# Tuning a nanobody against a fungal glutaredoxin domain

The target is a glutaredoxin domain-containing protein from the saccharomyceta group of fungi. The nanobody's site on it spans a helix with both acidic and nonpolar side chains, the neighbouring strands and several loops.

Target sequence: MRVRILAVFSKSTCPYCRAAKSLLREKGASFHVVELDQVANVIDDGPEIQAALAELTGQRTVPNIFINKKHIGGNSDLQAKKKELPDLLKEAGAV

Starting nanobody: EVQLVESGGGLVQAGGSLRLSCVASGIDDHPLFIAWYRQPPGNERDWVATILVDVERLADSVKGRFTVSRDNAKNTLYLQMNSLEPEDTATYYCWDLLHQIWGQGTLVTVSS

A model of the two together, with the target as the first chain:
């Protein structure tokens, strides 16, 4: 069982990021987290990654969520898909 | 395990060109969220380019001279470097954003 692309672009201090990750964990999902504010690697990369995400998706804000290569949106978008989420996660191989 | 291997580095005179490759292995799909970085000798790592799916962004210092592309059939990403300058001398790395791994690097030396 391999997770395709289930990714949460996140900042470690963001409450909405925490909420999105909590929902995915509640559903038993395996997912990638990219913390854009992590200093341990390259902190100045975060803004460039956010700019690229905005160009790709139209959304600059975090959390920025992808399931099975598809842009889902932010936390509110993920919460709104709560009923569909079990099927989406199954299709992505995340559960 | 996901692995990235860079190649294509070497010695080139100013004004010349090189094409670097980043070959990915151990992924179910081709890599979608990749960045290129470089580390000049004795200096900190600098961001060069980011490729998110089909969106490409490049650092100001290389715009117009460098381009990025991919060959999904070969799980390979390319960095085409033209009009090379001595300041481009560095070890070049690719970075997988999702798996948070670096390649081993490939050295580019630009002589004046």
């Amino acid at each position: 069982m391999r997770v395709r692309i289930l990714a949460v672009f996140s900042k470690s201090t963001c409450p909405y990021c925490r909420a999105a990750k909590s929902l995915l964990r509640e559903k038993g999902a395996s997912f990638h987290v990219v913390e854009l504010d992590q200093v341990a690697n390259v902190i100045d990369d975060g803004p460039e990654i956010q700019a690229a995400l905005a160009e790709l998706t139209g959304q600059r804000t975090v959390p920025n969520i992808f399931i099975n290569k598809k842009h889902i949106g932010g936390n509110s978008d993920l919460q709104a898909k709560k009923k569909e989420l079990p099927d989406l996660l199954k299709e992505a191989g995340a559960v | 395990e996901v692995q990235l291997v860079e190649s294509g580095g070497g010695l080139v005179q100013a004004g010349g060109s090189l094409r670097l490759s980043c070959v990915a292995s151990g992924i179910d799909d081709h890599p979608l969220f990749i960045a290129w970085y470089r580390q000049p000798p004795g200096n900190e790592r600098d961001w060069v380019a980011t490729i998110l799916v089909d969106v490409e962004r490049l650092a100001d210092s290389v715009k117009g001279r460098f381009t990025v592309s991919r060959d999904n059939a070969k799980n390979t990403l390319y960095l085409q470097m033209n009009s090379l300058e001595p300041e481009d001398t560095a070890t070049y790395y690719c970075w997988d954003l999702l798996h948070q791994i670096w390649g081993q690097g490939t050295l580019v030396t630009v002589s004046s």

Every structure here is computed, and every effect reflects a model's assessment of the interface rather than a measurement. Each round is compared with the baseline, the best design so far. Numbering is sequential along each chain, not an antibody scheme, and residues belong to the binder unless assigned to the target.

## Round 1

In CDR2, Leu52 rests on the target's Ala52 and Leu53, and Val55 on its Glu55 and Leu56. Is asparagine in place of Leu52, with leucine in place of Val55, an upgrade?

Result: No, a large predicted downgrade. The binder shifts, with both new residues touching target Leu56 and Asn52 hydrogen bonding to the backbone of target Lys69. Framework residues Tyr37 and Trp47 lose target Asp45 and Glu48, which may explain the cost.

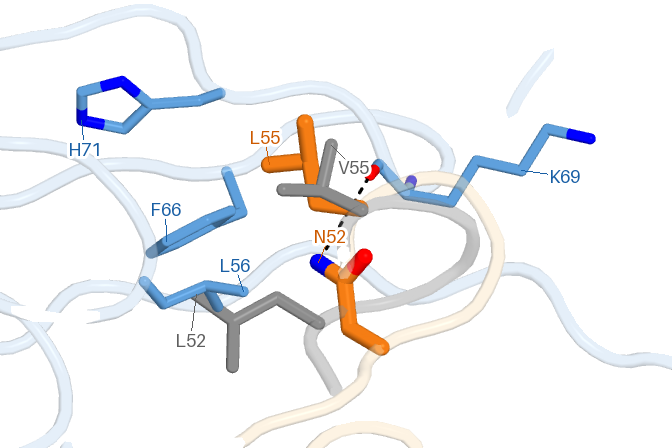
Asn52 and Leu55 (orange) and the old side chains (gray, overlaid on the new pose) near target Leu56, Phe66 and Lys69 (blue). In every panel, a dashed line is a polar contact in that particular model; the text follows the consensus of the predictions, so the two can differ.

## Round 2

Leu32 in CDR1 touches target Ile5 and Lys69, Val55 meets the helix, and Leu98 in CDR3 touches target Ile5 and His32. True or false: isoleucine in place of Leu32, arginine in place of Val55 and lysine in place of Leu98 would cost some binding?

Result: True, much of the predicted binding is lost. No reliable pose emerges, so a penalty for putting charges into nonpolar contacts is only a guess.

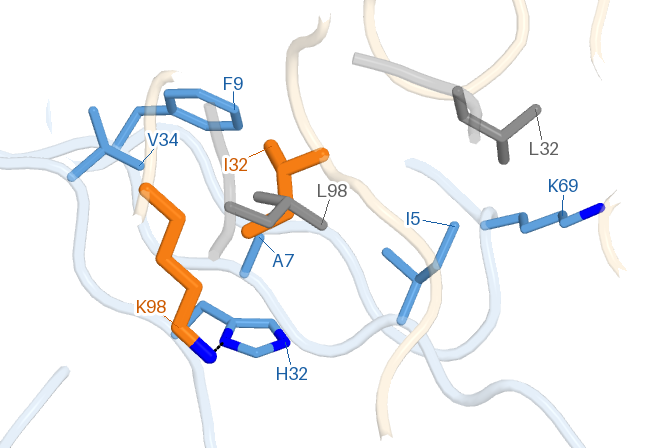
The Lys98 and Ile32 substitutions, with target Ile5, Phe9, His32 and Lys69.

## Round 3

In CDR1, Asp29 grazes target Arg4, while Leu32 lies against target Ile5 and Lys69. What's the verdict on tyrosine in place of Asp29 and aspartate in place of Leu32?

Result: Neutral. Predicted binding is about the same, and the baseline stays. Neither newcomer keeps a steady contact, though Trp95 picks up target Ala40. Leu32's packing appears dispensable.

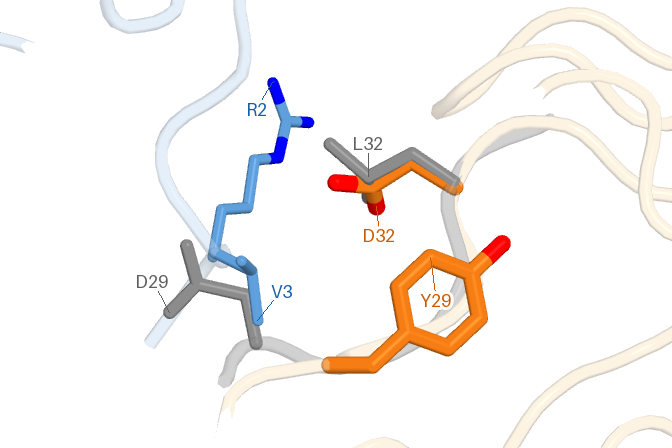
The Tyr29 and Asp32 substitutions, with target Arg2 and Val3 and the old binder overlaid on the new pose.

## Round 4

Asp28 in CDR1 brushes target Arg2 and Val3, while Leu52 and Val55 sit on the helix. Are glycine in place of Asp28, isoleucine in place of Leu52 and leucine in place of Val55 an upgrade?

Result: No, a predicted downgrade. Gly28 stays peripheral, Ile52 trades target Ala52 for Leu56, and Leu55 picks up that alanine. These contacts offer no clear explanation.

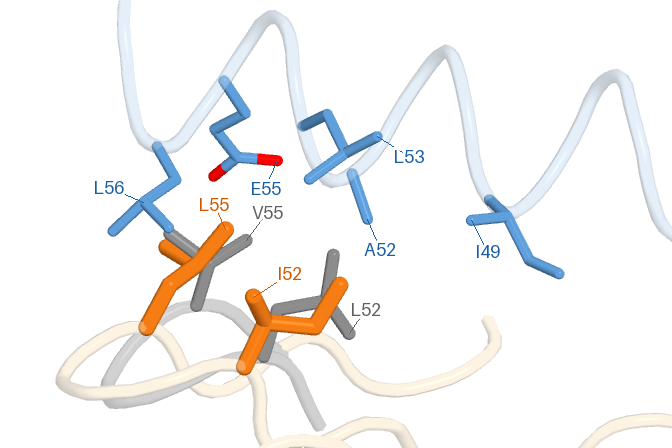
The Leu55 and Ile52 substitutions, with target Ala52, Leu53, Glu55 and Leu56.

## Round 5

Asp29 only skims target Arg4, His30 has no steady partner, and His99 in CDR3 leans on target His32. True or false: glutamate in place of both Asp29 and His30, with arginine in place of His99, would cost some binding?

Result: False; the design gains predicted binding and becomes the baseline. Glu30 forms a salt bridge with target Lys69. Glu29 lies against target Arg4 and Ile5, hydrogen bonding to the latter's backbone. Arg99 makes only light contact, and Leu98 gains target Phe9. Long acidic side chains plausibly suit these basic loops, though no substitution is tested alone.

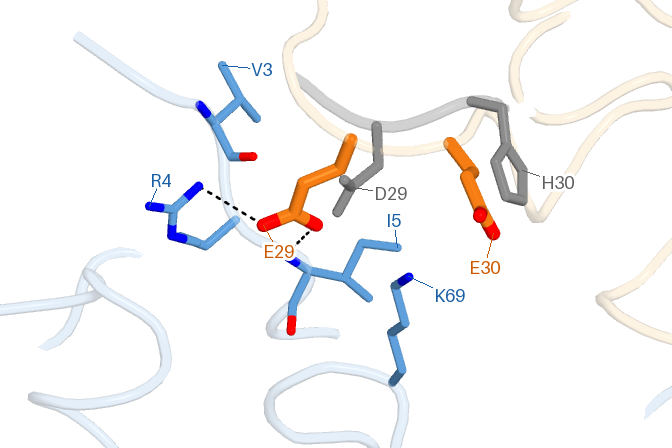
The Glu29 and Glu30 substitutions, with target Arg4, Ile5 and Lys69.

## Round 6

Asp28 grazes target Arg2, and Arg57 in CDR2 forms salt bridges with target Glu48 and Glu55. Leu98 nestles among target Ile5, Ala7, Phe9 and His32. What's the verdict on glutamine in place of Asp28, phenylalanine in place of Arg57 and isoleucine in place of Leu98?

Result: Unfavourable, with much weaker predicted binding. Gln28 gains a backbone hydrogen bond with target Val3, but Phe57 cannot form salt bridges, and Ile98 exchanges target Ala7 and Phe9 for Val34. Either loss could matter.

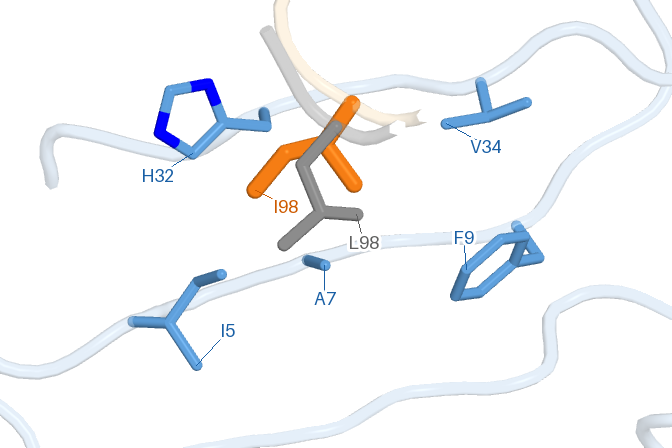
The Ile98 substitution, with target Ile5, Ala7, Phe9, His32 and Val34.

## Round 7

Arg57 pairs with the helix glutamates, while Asp28 brushes target Arg2 and Gln100 in CDR3 brushes target Val33 and Val34. Are glutamate in place of Asp28, histidine in place of Arg57 and isoleucine in place of Gln100 an upgrade?

Result: No, a computed downgrade. Glu28 makes a backbone hydrogen bond with target Val3, and Ile100 has no lasting contact. His57 keeps arginine's packing against target Ala51 and Ala52 but neither salt bridge, probably because it is shorter and mostly uncharged.

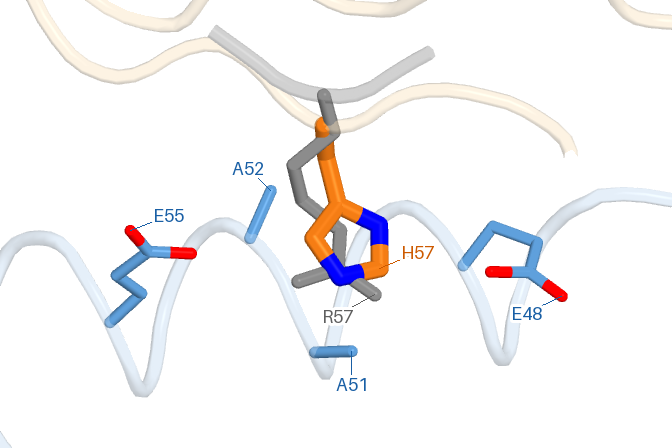
The His57 substitution, with target Glu48, Ala51, Ala52 and Glu55.

## Round 8

Leu52 covers target Ala52 and Leu53, and Leu97 in CDR3 contacts target Phe9, Val34 and Ile49. True or false: glycine in place of Leu52 and proline in place of Leu97 would cost some binding?

Result: True, predicted binding falls sharply. The binder cannot be placed with confidence. Glycine removes a side chain and proline constrains the backbone, so both packing and loop shape may suffer.

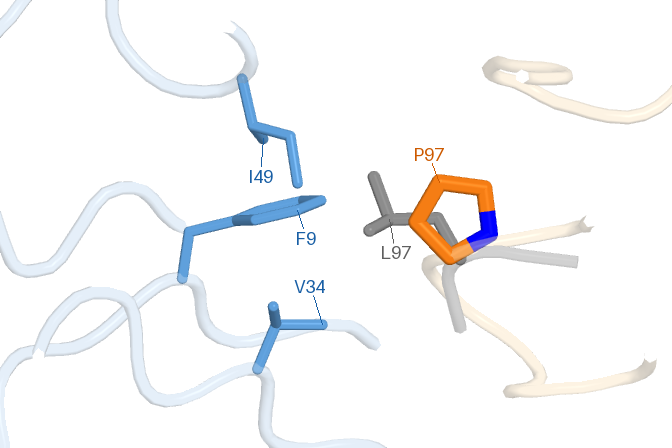
The Pro97 substitution, with target Phe9, Val34 and Ile49.

## Round 9

Phe33 in CDR1 meets target Phe9 and Phe66, while Asp54 in CDR2 skims target Leu56. What's the verdict on isoleucine in place of Phe33 and serine in place of Asp54?

Result: Unfavourable, with weaker modelled binding. Ser54 stays marginal, Ile33 touches target Ile49 instead of the rings, and Leu98 loses target Phe9. New contacts from Glu29 and Leu32 apparently cannot make up for the disrupted aromatic cluster.

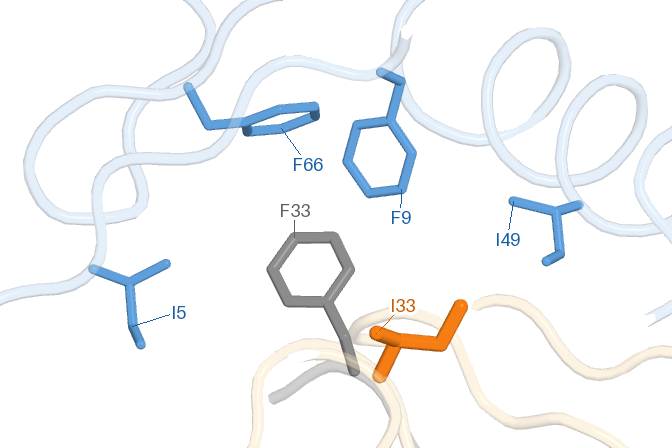
The Ile33 substitution, with target Phe9, Ile49 and Phe66.

## Round 10

Glu30 pairs with target Lys69, Leu32 touches target Ile5 and Lys69, and Leu52 sits on the helix. Are glutamine in place of Glu30, phenylalanine in place of Leu32 and tryptophan in place of Leu52 an upgrade?

Result: No, a steep predicted downgrade. Phe32 keeps the same partners, but the salt bridge disappears. Trp52 reaches target Ile49, while Val53, Arg57 and Leu98 each lose some packing. Lost charge and crowding may both contribute.

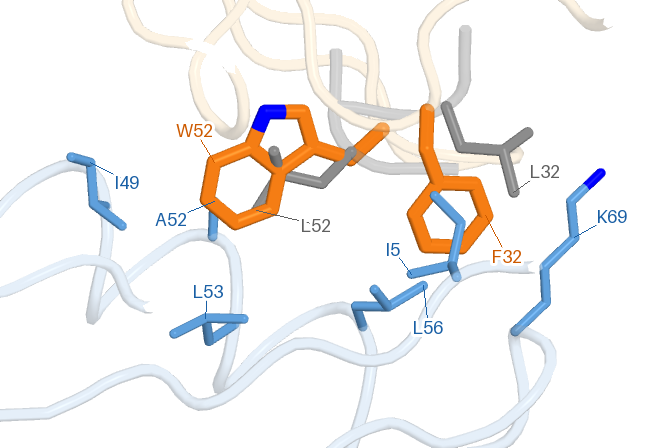
The Trp52 and Phe32 substitutions, with target Ile5, Ile49, Leu53 and Lys69.

## Round 11

Arg57 bridges the helix glutamates, and Leu98 lies across the target's strands. True or false: phenylalanine in place of Arg57 and isoleucine in place of Leu98, this time keeping Asp28, would cost some binding?

Result: True, the predicted loss is large. Again the salt bridges vanish, and Ile98 misses target Ala7 and Phe9. This pair is damaging without round 6's glutamine, although the share of each remains unknown.

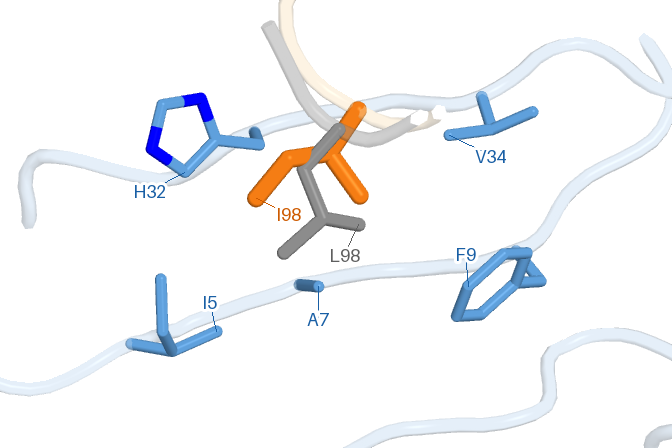
The Ile98 substitution, with target Ala7, Phe9, His32 and Val34.

## Round 12

Glu30 and Arg57 both make salt bridges, and Leu98 adds a backbone hydrogen bond with target His32 to its packing. What's the verdict on alanine in place of Glu30, aspartate in place of Arg57 and glutamine in place of Leu98?

Result: Unfavourable, with far weaker binding expected. There is no dependable pose to inspect. Plausibly, Asp57 repels the acidic helix, Ala30 forfeits a charge pair, and Gln98 is too polar for its patch.

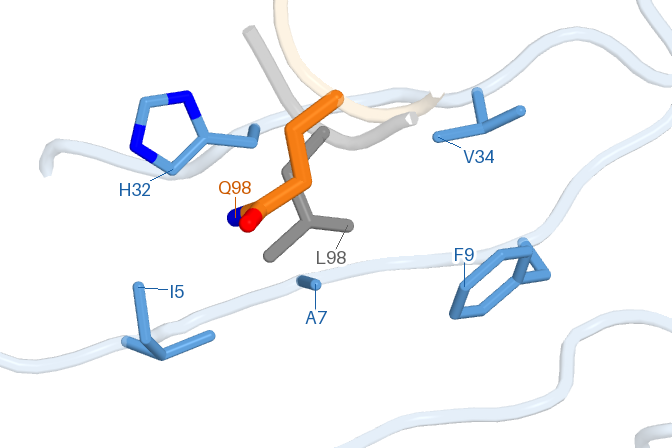
The Gln98 substitution, with target Ile5, Ala7, Phe9 and His32.

## Round 13

Leu32 contacts target Ile5 and Lys69, Asp54 grazes target Leu56, and Leu97 meets target Phe9, Val34 and Ile49. Are threonine in place of Leu32 and histidine in place of both Asp54 and Leu97 an upgrade?

Result: No, more of a predicted sidegrade, so the baseline stays. Thr32 keeps target Ile5, and His54 remains peripheral. His97 keeps target Ile49 and hydrogen bonds to target Asp45, perhaps offsetting the packing that CDR3 loses on the strands.

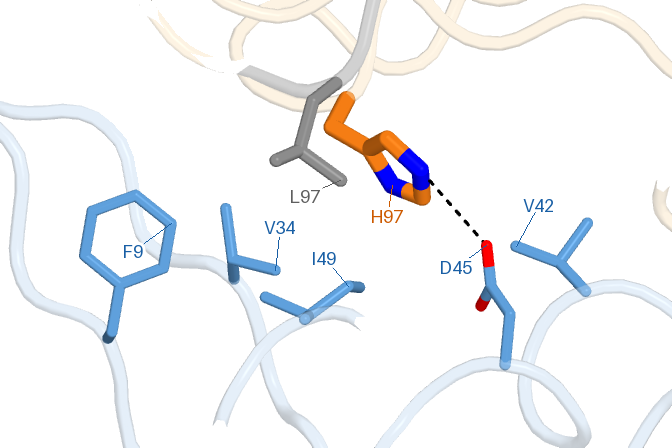
The His97 substitution, with target Phe9, Asp45 and Ile49.

## Round 14

Val53 in CDR2 touches target Leu56, and Leu97 sits against target Phe9, Val34 and Ile49. True or false: leucine in place of Val53 and isoleucine in place of Leu97 would cost some binding?

Result: False; predicted binding improves, and both substitutions join the baseline. Leu53 still meets target Leu56, Ile97 touches its partners more lightly, and Leu98 loses its backbone hydrogen bond. The longer leucine may fit better, but the contacts do not explain the gain.

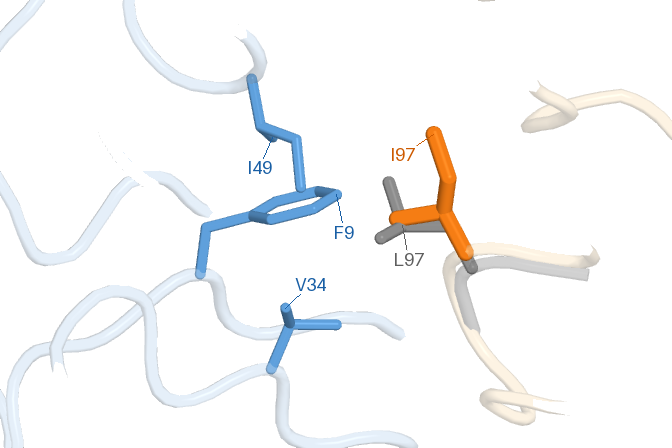
The Ile97 substitution, with target Phe9, Val34 and Ile49.

## Round 15

Ile27 in CDR1 has no steady partner on the target, while Leu52 rests on target Ala52 and Leu53. What's the verdict on phenylalanine in place of Ile27 and isoleucine in place of Leu52?

Result: Favourable: modelled binding improves, and both are carried forward. Phe27 makes no lasting contact and Ile52 only brushes target Ala52 and Leu56, leaving the reason unclear. Ile52 also appears in round 4's loss, so the accompanying substitutions or the changed baseline seem to matter.

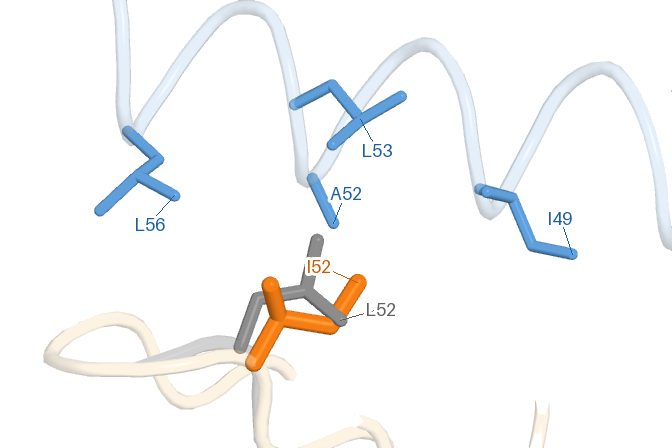
The Ile52 substitution, with target Ala52, Leu53 and Leu56.

## Round 16

Glu30 pairs with target Lys69, Arg99 now leans on target His32, and Gln100 skims target Val33 and Val34. Are asparagine in place of Glu30, histidine in place of Arg99 and methionine in place of Gln100 an upgrade?

Result: No, a predicted downgrade. His99 keeps its partner, but Asn30 and Met100 make no steady contact, and Glu29 loses packing with target Ile5. A loosened CDR1 is a likely cause.

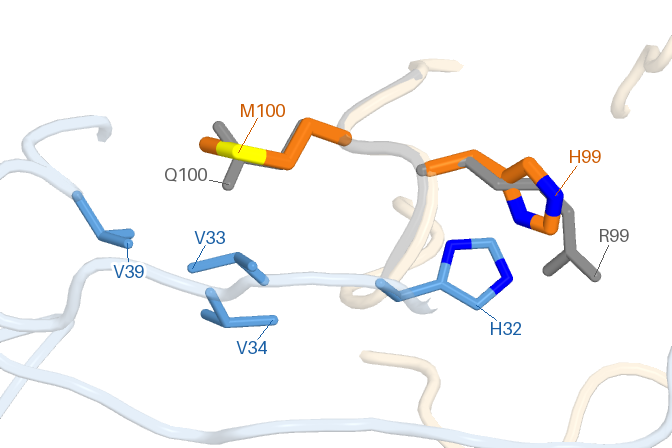
The His99 and Met100 substitutions, with target His32, Val33 and Val34.

## Round 17

Glu30 and Arg57 hold their salt bridges, and Trp95 in CDR3 lies against target Val39 and Asn41. True or false: isoleucine in place of Glu30, tyrosine in place of Arg57 and asparagine in place of Trp95 would cost some binding?

Result: True, computed binding drops heavily. Tyr57 retains only the helix alanines, Ile30 and Asn95 disengage, and Tyr37 loses target Asn41 and Val42. Weakening several regions at once probably accounts for the size of the drop.

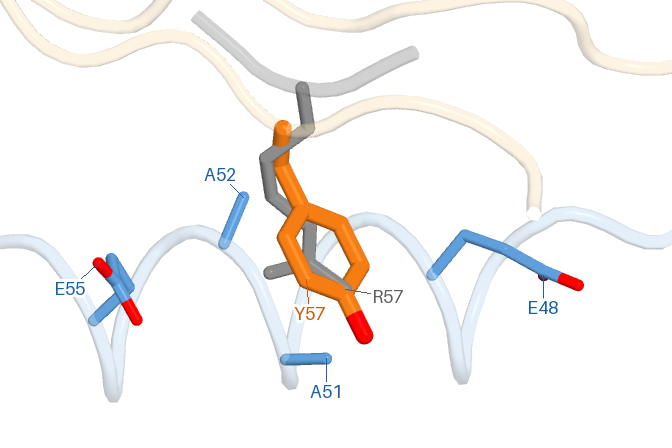
The Tyr57 substitution, with target Glu48, Ala51, Ala52 and Glu55.

## Round 18

In CDR1, Pro31 has no consistent target contact, and Phe33 now touches target Ile5 and Phe9. What's the verdict on leucine in place of Pro31 and tyrosine in place of Phe33?

Result: Unfavourable, with weaker predicted binding. Leu31 finds no steady partner, and Tyr33 keeps target Phe9 but loses target Ile5. The hydroxyl may suit this nonpolar patch poorly, or proline may help shape the loop.

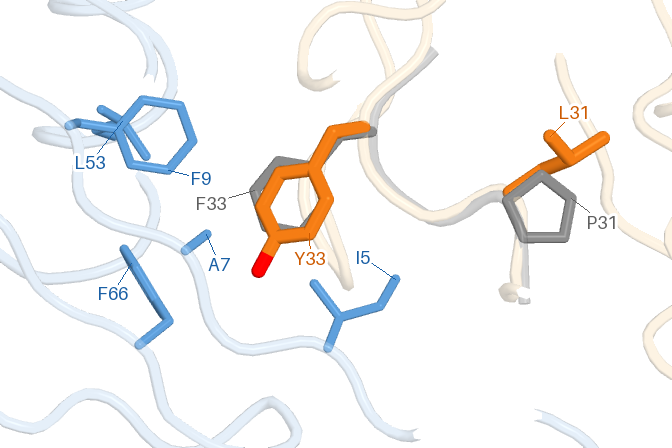
The Tyr33 and Leu31 substitutions, with target Ile5, Phe9 and Phe66.

## Round 19

Glu30 pairs with target Lys69, Val55 touches target Glu55 and Leu56, and Arg57 spans target Glu48 and Glu55. Are asparagine in place of Glu30, leucine in place of Val55 and lysine in place of Arg57 an upgrade?

Result: No, a modelled downgrade. Leu55 adds target Ala52, but Asn30 loses the salt bridge and Lys57 pairs only with target Glu55. Arginine's broad charged tip may be better at reaching both glutamates.

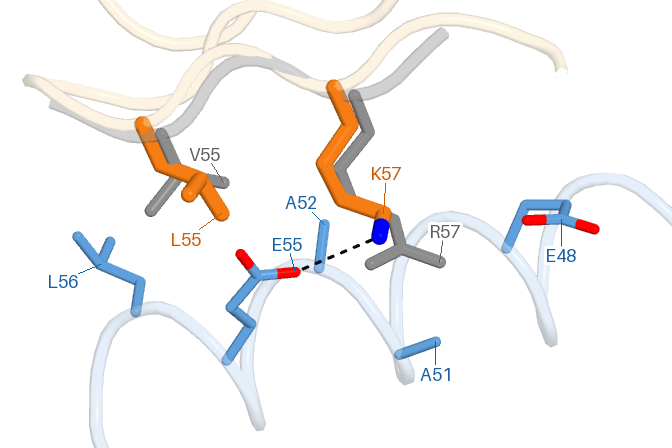
The Lys57 and Leu55 substitutions, with target Glu48, Ala52, Glu55 and Leu56.

## What this target wants from a binder

The best design comes from round 15, with a confidently modelled interface and far better predicted binding than the start. It carries Glu29, Glu30 and Arg99 from round 5, Leu53 and Ile97 from round 14, and Phe27 and Ile52 from round 15.

Final sequence: EVQLVESGGGLVQAGGSLRLSCVASGFDEEPLFIAWYRQPPGNERDWVATIILDVERLADSVKGRFTVSRDNAKNTLYLQMNSLEPEDTATYYCWDILRQIWGQGTLVTVSS

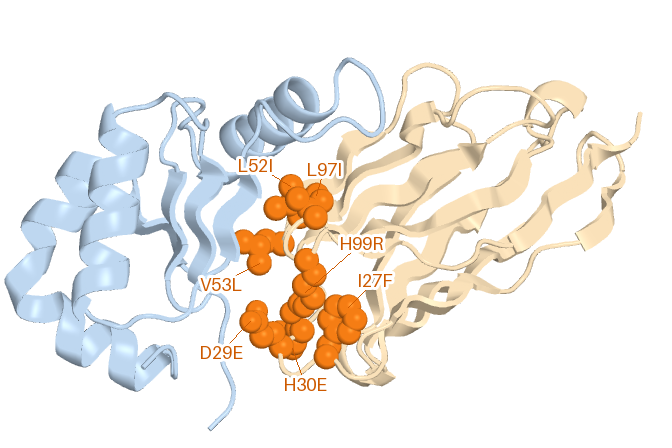
The final complex, with the target pale blue, the binder pale orange and side chains that differ from the start as orange spheres.

Because substitutions come in groups, preferences at single positions are inferences. The predictions favour complementary charges: glutamates at 29 and 30 by the target's basic loops, and arginine at 57 across target Glu48 and Glu55. Every design that replaces Glu30 or Arg57 fares worse.

They also favour nonpolar packing, with Phe33 and Leu98 around target Phe9, Leu53 and Val55 against target Leu56, and medium-sized hydrophobic side chains at 52 and 97. Trp95 and the framework's Tyr37, Trp47 and Trp102 add contacts along the target from Val39 to Glu48, though those framework positions go untested. Position 32 appears tolerant of smaller or polar residues.

The predictions argue against removing the salt bridges, putting glycine, asparagine or tryptophan at 52, or putting proline at 97. Even conservative changes deserve caution, since tyrosine at 33, leucine at 55, lysine at 57 and isoleucine at 98 appear only in designs with weaker predicted binding.